Shaping a Small Helical Binder for a DUF6950 Protein

The starting design is a 66-residue minibinder with two helices joined by a loop, and the prediction finds no settled place for it on its target, a DUF6950 domain-containing protein from Limimaricola cinnabarinus. None of these binders has been made or assayed, so every structure and every effect on binding is computed.

The target sequence: MAGRLQRGTHDCLTAACATSLALWGRDPLAGGPPRYRTFTAAQRIIRAAGGILAWSRQTFEGAGMRLTDTPGPGDLALIETSRAKGGATYALCIGTGEYAAKATDGLAIVQGEIIGAWAWE

The starting binder: MDAFEYLLEVAKNMGKKYKGKKPSEKDLKKFRYAFKKLRKSSKKGIGEPTKEEKELVADMNKIFKE

Each new design is built on the best one so far, which we call the reference, and compared with it. Substitutions are always in the binder.

We begin with Lys22→Arg, which leaves the ranking essentially unchanged. This loop position keeps its positive charge, and the binder still has no reliable placement, so there are no contacts to interpret. The starting design remains the reference.

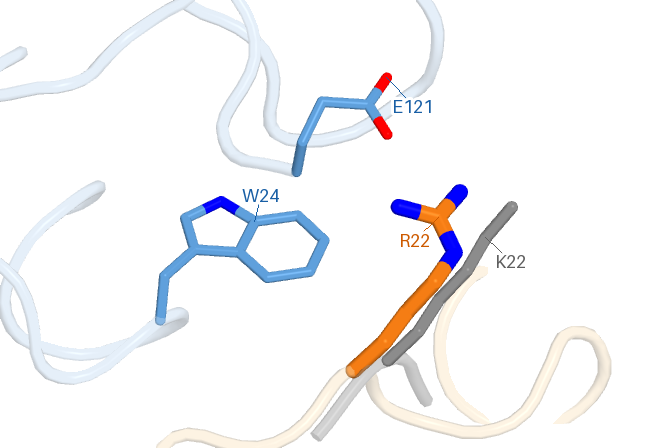
Lys22→Arg is shown with target Trp24 and Glu121, with the old side chain in gray, the new one in orange and target residues in blue. In every panel, a dashed line is a polar contact in that particular model; the discussion ignores those that don't recur across predictions.

Ala3→Val + Phe31→Arg ranks lower. The first helix gains a branched side chain and the second trades an aromatic ring for a charge, but without a trustworthy pose we cannot tell which matters.

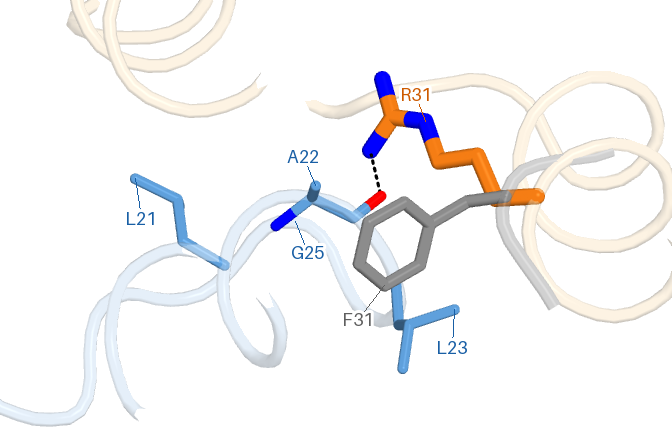
Phe31→Arg is shown with target Leu21, Ala22, Leu23 and Gly25, the old binder laid onto the new pose.

Phe4→Val + Leu8→Met underperforms in silico. Both positions, in the first helix, stay hydrophobic. The binder's placement is still uncertain, so contacts offer no explanation.

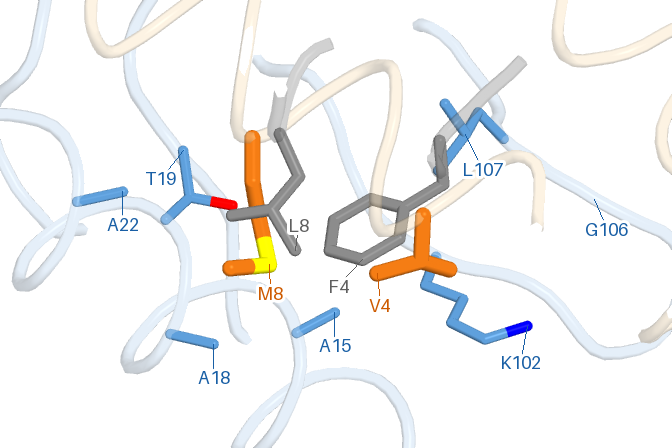
Phe4→Val + Leu8→Met is shown with target Ala15, Ala18, Thr19, Ala22, Lys102 and Leu107.

Leu28→Phe + Arg39→Phe is expected to enhance affinity greatly. For the first time the binder settles into a definite position. On its second helix, Phe28 lies against target Leu23, Pro73, Gly74 and Ile94, while Phe39 covers the target strand from Leu107 to Ile109. Both patches are largely nonpolar, so the rings plausibly help by shielding them from water, though this design cannot divide the credit. It becomes the reference.

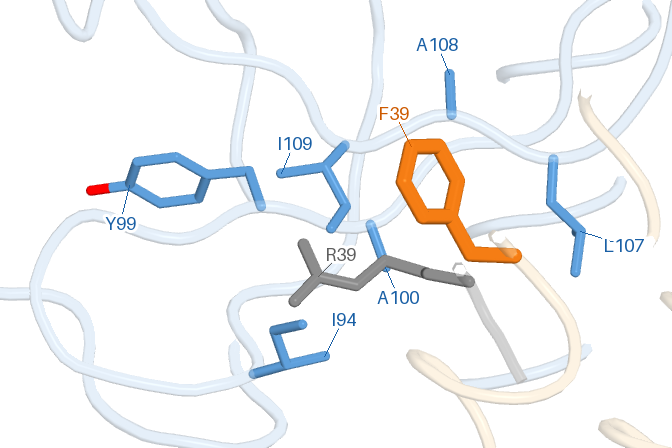
Arg39→Phe is shown with target Ile94, Tyr99, Ala100, Leu107, Ala108 and Ile109.

With Phe28→Ile + Ile46→Ser, the design falls far behind in the prediction. Of the ring's partners on the target, Ile28 keeps only Pro73. In the loop after the second helix, Ser46 only grazes target Asp105, which the isoleucine rested against. Binder Ser42 picks up target Gly106, but both substituted sites lose packing, and either could be responsible.

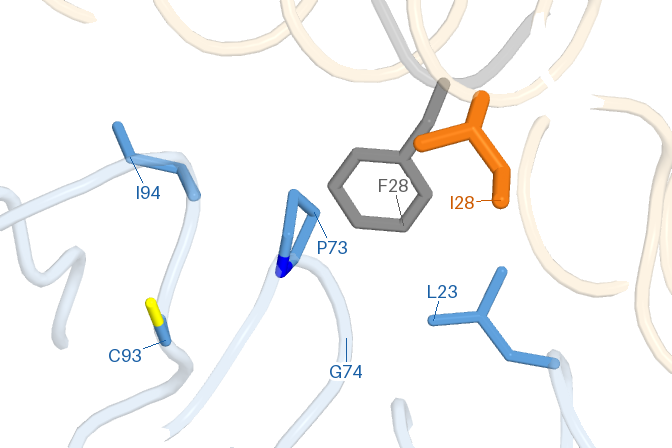
Phe28→Ile is shown with target Leu23, Pro73, Gly74, Cys93 and Ile94.

Phe28→Met on its own is predicted to destabilize the complex. Methionine also holds only target Pro73, letting go of Leu23, Gly74 and Ile94, and binder Ser42 again meets target Gly106. In this pose, a flexible hydrophobic chain seems to cover the patch less well than a broad, flat ring.

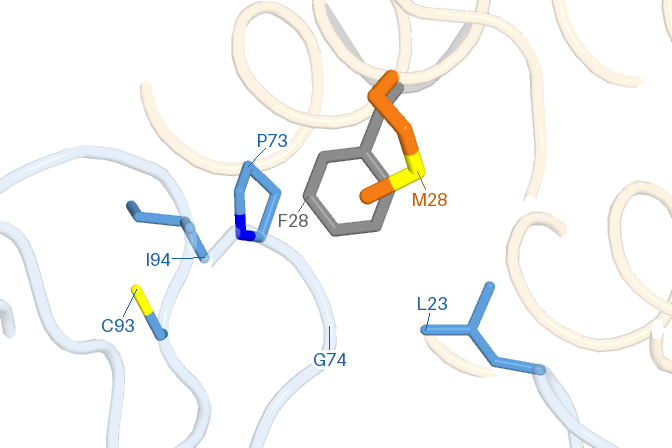
Phe28→Met is shown with target Leu23, Pro73, Gly74, Cys93 and Ile94.

Leu7→Met + Lys22→Arg outperforms the reference in silico. Position 7, in the first helix, makes no lasting contact with the target in either form. Arg22 leans on target Trp24 as the lysine did, and adds a hydrogen bond to the backbone of Pro73 and a salt bridge with Asp75. Arginine's guanidinium group can serve several partners at once, which makes it the likelier contributor, although Met7 is not ruled out. The same substitution made no difference earlier, perhaps because the binder was not yet docked. Both substitutions enter the reference.

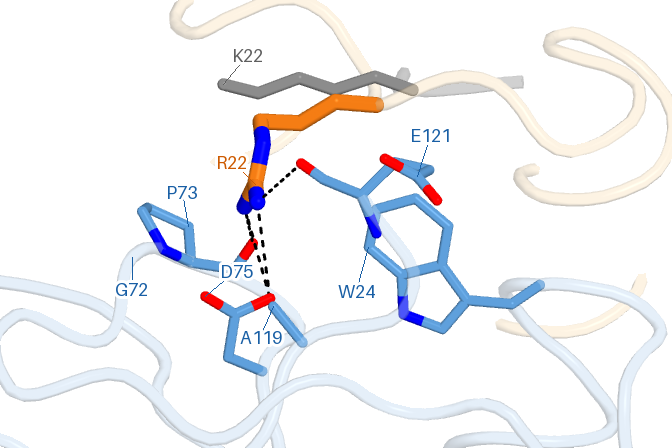
Lys22→Arg is shown with target Trp24, Gly72, Pro73, Asp75, Ala119 and Glu121.

Phe28→His is expected to reduce affinity sharply. Histidine retains only target Pro73, and farther away binder Ala3 and Phe35 both lose target Leu107. Being aromatic is apparently not enough: a smaller, polar ring looks ill suited to this greasy patch.

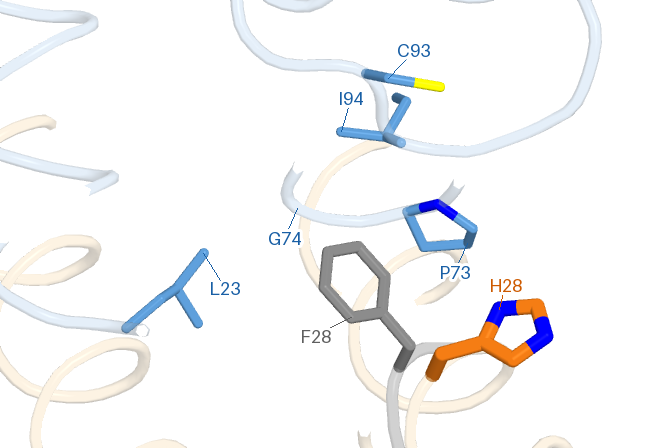
Phe28→His is shown with target Leu23, Pro73, Gly74, Cys93 and Ile94.

Phe4→Ser + Arg22→Glu + Phe28→Met + Arg32→Glu ranks far lower, and the binder loses its defined pose. In the reference, Phe4 sits against target Ala15, Lys102 and Leu107, and Arg32 rests on target Ile94. This design removes the rings at 4 and 28 and reverses the charges at 22 and 32. Glu22 would be expected to repel target Asp75, but no single cause can be picked out.

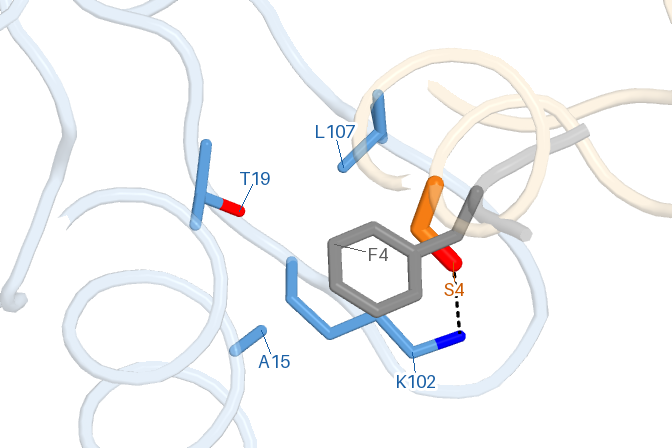
Phe4→Ser is shown with target Ala15, Thr19, Lys102 and Leu107.

Phe39→Arg, a return to the starting residue, comes out behind in the prediction. Arginine still lies along target Leu107, Ala108 and Ile109, so the contacts alone do not explain the drop. A long, positively charged side chain may be costly to hold against this nonpolar strand.

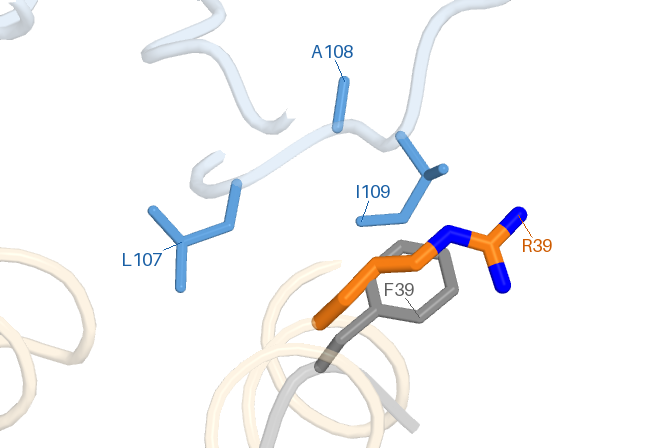
Phe39→Arg is shown with target Leu107, Ala108 and Ile109.

Gly15→Phe + Lys21→Asn + Arg32→Ser + Leu38→Trp is predicted to destabilize the complex severely, and no dependable pose remains. In the reference, Gly15 skims target Ala22 and Leu23, Lys21 skims Trp24, and Leu38 skims Leu107. Large rings at 15 and 38 may find no room, while Ser32 gives up the long side chain that reached target Ile94. These possibilities cannot be separated.

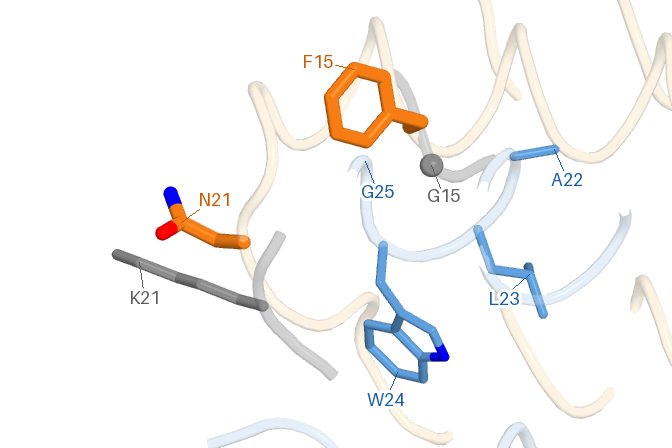
Gly15→Phe + Lys21→Asn is shown with target Ala22, Leu23, Trp24 and Gly25.

Leu8→Tyr + Ala11→Leu underperforms in silico. Tyr8 keeps target Ala18 but exchanges Thr19 for Ala22. Leu11 presses on target Thr19, Leu23 and Leu92, where alanine made only glancing contact, and binder Phe4 and Met7 gain partners too. On the second helix, however, Phe35 loses target Ala100 and Phe39 loses Ala108. Extra bulk under the first helix may disturb the seating of the second.

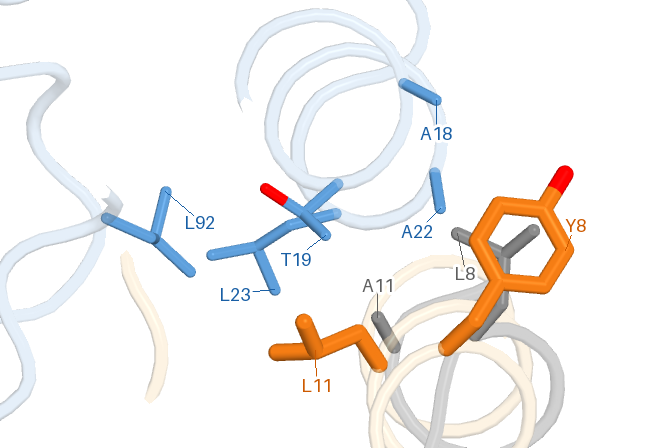
Leu8→Tyr + Ala11→Leu is shown with target Ala18, Thr19, Ala22, Leu23 and Leu92.

Ala11→Met + Met14→Lys also ranks lower. Met11 reaches target Leu23 and Leu92, but Lys14 hardly meets Leu23, which the methionine packed against. The binder shifts, and although the start of its first helix finds new contacts, Phe4 leaves target Leu107, Phe35 leaves Ala100, and Lys36 loses its salt bridge with Glu98. Both designs that enlarge position 11 fare worse, which hints at limited room, though each carries another substitution.

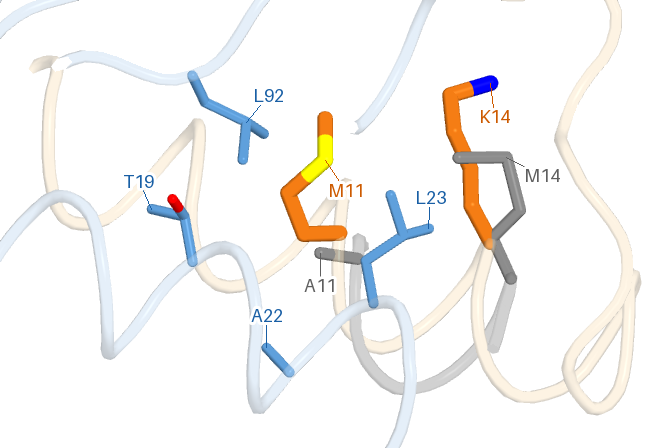
Ala11→Met + Met14→Lys is shown with target Thr19, Ala22, Leu23 and Leu92.

For Phe4→Met + Phe31→Glu, the expected affinity drops steeply and the placement becomes uncertain. Methionine replaces the ring that met target Ala15, Lys102 and Leu107, and glutamate puts a charge where Phe31 brushed target Ile94. Either could unsettle a mostly hydrophobic interface.

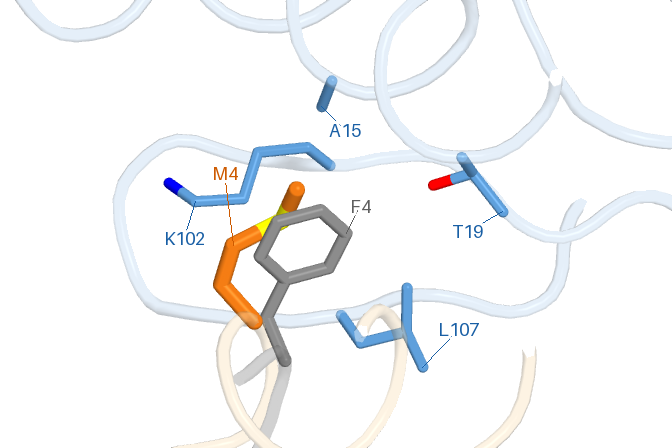
Phe4→Met is shown with target Ala15, Thr19, Lys102 and Leu107.

Leu38→Met is predicted to stabilize the complex. Both side chains, on the second helix, make only marginal contact with target Leu107, so the contacts do not account for the gain. Met38 joins the reference.

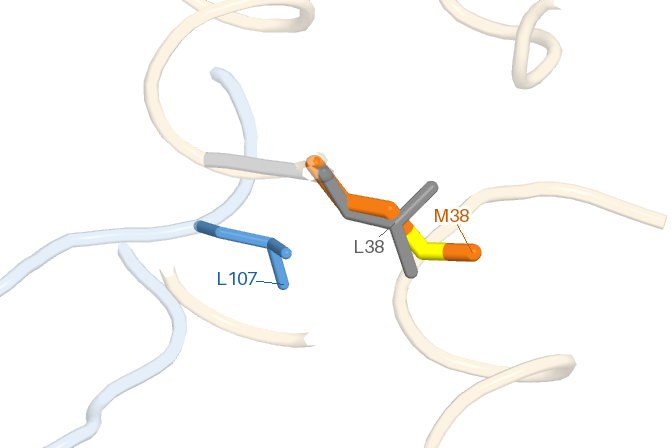
Leu38→Met is shown with target Leu107.

Phe35→Leu comes out far behind in the prediction. From the middle of the second helix, the ring spans target Ala100, Leu107 and Ile109, whereas leucine reaches only Leu107. Binder Met7 gains contacts, but Phe4 loses target Leu107, Phe28 loses Leu23 and Phe31 loses Ile94. Since one substitution does all this, Phe35 appears to be a central anchor that helps position its neighbors.

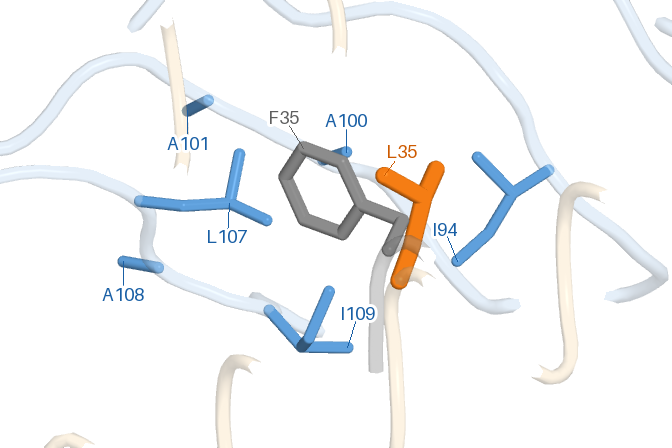
Phe35→Leu is shown with target Ile94, Ala100, Ala101, Leu107, Ala108 and Ile109.

Lys12→Arg + Arg22→Lys + Phe28→Leu + Phe39→Asp ranks about level with the reference. Lys22 gives up the polar links to target Pro73 and Asp75, and Leu28 touches only Pro73. Binder Phe31 and Phe35 also lose target Ile94 and Ile109, respectively. But the pose shifts and new interactions appear. Arg12 settles against target Ala22, and Asp39, while leaving Leu107, hydrogen bonds to the backbone of Ile109. Binder Asp2 forms a salt bridge with target Lys102 and meets Gly106, and Phe4 reaches Ala101. Gains and losses seem to cancel, so the ring at 28 can be spared in a different arrangement. The reference stays as it is.

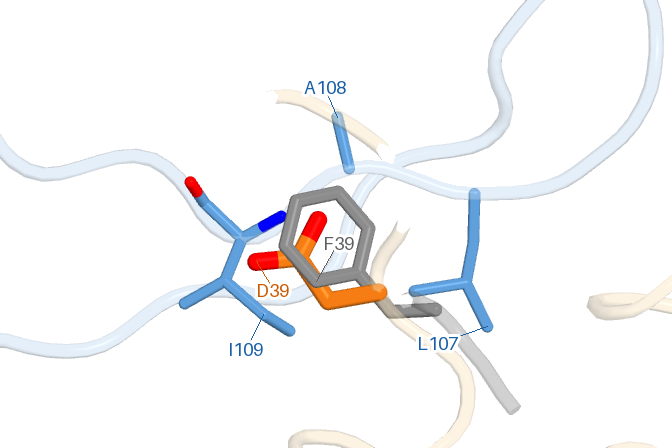
Phe39→Asp is shown with target Leu107, Ala108 and Ile109.

Lys12→Arg + Lys21→Gly + Phe31→Tyr + Phe39→Ala is expected to enhance affinity. Positions 12 and 21 remain at the fringe, by target Ala22 and Trp24, and Tyr31 only brushes Thr19 and Ile94, a lighter touch on Ile94 than before. Ala39, small as it is, still packs against target Leu107, Ala108 and Ile109. Binder Phe28 loses target Leu23, but Pro23 now meets target Trp24, and Ser42 rests on Gly106 and hydrogen bonds to the backbone of Leu107. Alanine may let the helix approach the strand more closely, and glycine may let the loop adjust, but neither is tested alone. All four substitutions are carried forward.

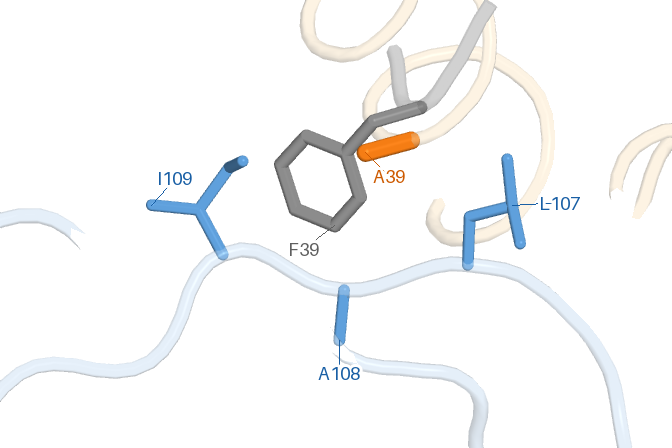
Phe39→Ala is shown with target Leu107, Ala108 and Ile109.

That design is the best overall, ranking far above the start and having a confidently predicted interface. It carries Leu7→Met + Lys12→Arg + Lys21→Gly + Lys22→Arg + Leu28→Phe + Phe31→Tyr + Leu38→Met + Arg39→Ala.

Its sequence: MDAFEYMLEVARNMGKKYKGGRPSEKDFKKYRYAFKKMAKSSKKGIGEPTKEEKELVADMNKIFKE

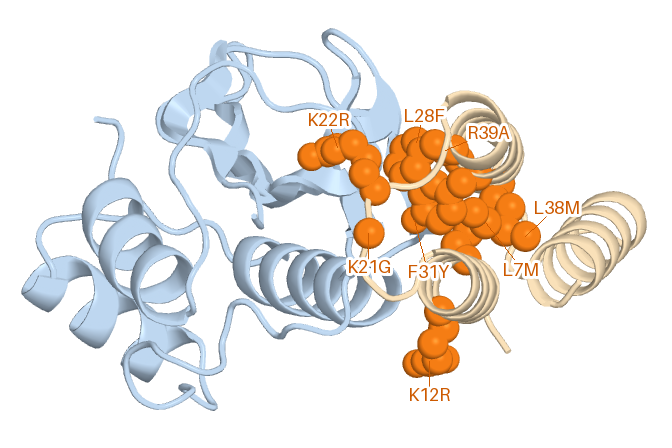
The whole final complex is shown with the target in pale blue, the binder in pale orange and the side chains that differ from the start as orange spheres.

So what does this target want? The predictions favor a hydrophobic face anchored on the binder's second helix, with Phe35 across target Ala100, Leu107 and Ile109, and Phe28 against target Pro73, Gly74 and Ile94. Position 39 needs no ring: alanine serves in the best design, phenylalanine does better than arginine, and methionine is preferred to leucine next door at 38. On the first helix, the favored designs keep Phe4 against target Ala15, Lys102 and Leu107, Leu8 against Ala18 and Thr19, and Met14 against Leu23, although none of these is varied alone.

Around that core, the predictions favor polar side chains with specific partners: binder Arg22 with target Asp75 and the Pro73 backbone, Lys36 with target Glu98, and Ser42 with the backbone of target Leu107. They disfavor leucine at 35 and, unless other contacts compensate, a smaller or polar residue at 28. On the weaker evidence of combined substitutions, they also argue against added bulk at 11 and 15, losing the ring at 4, and negative charge at 22, 31 and 32.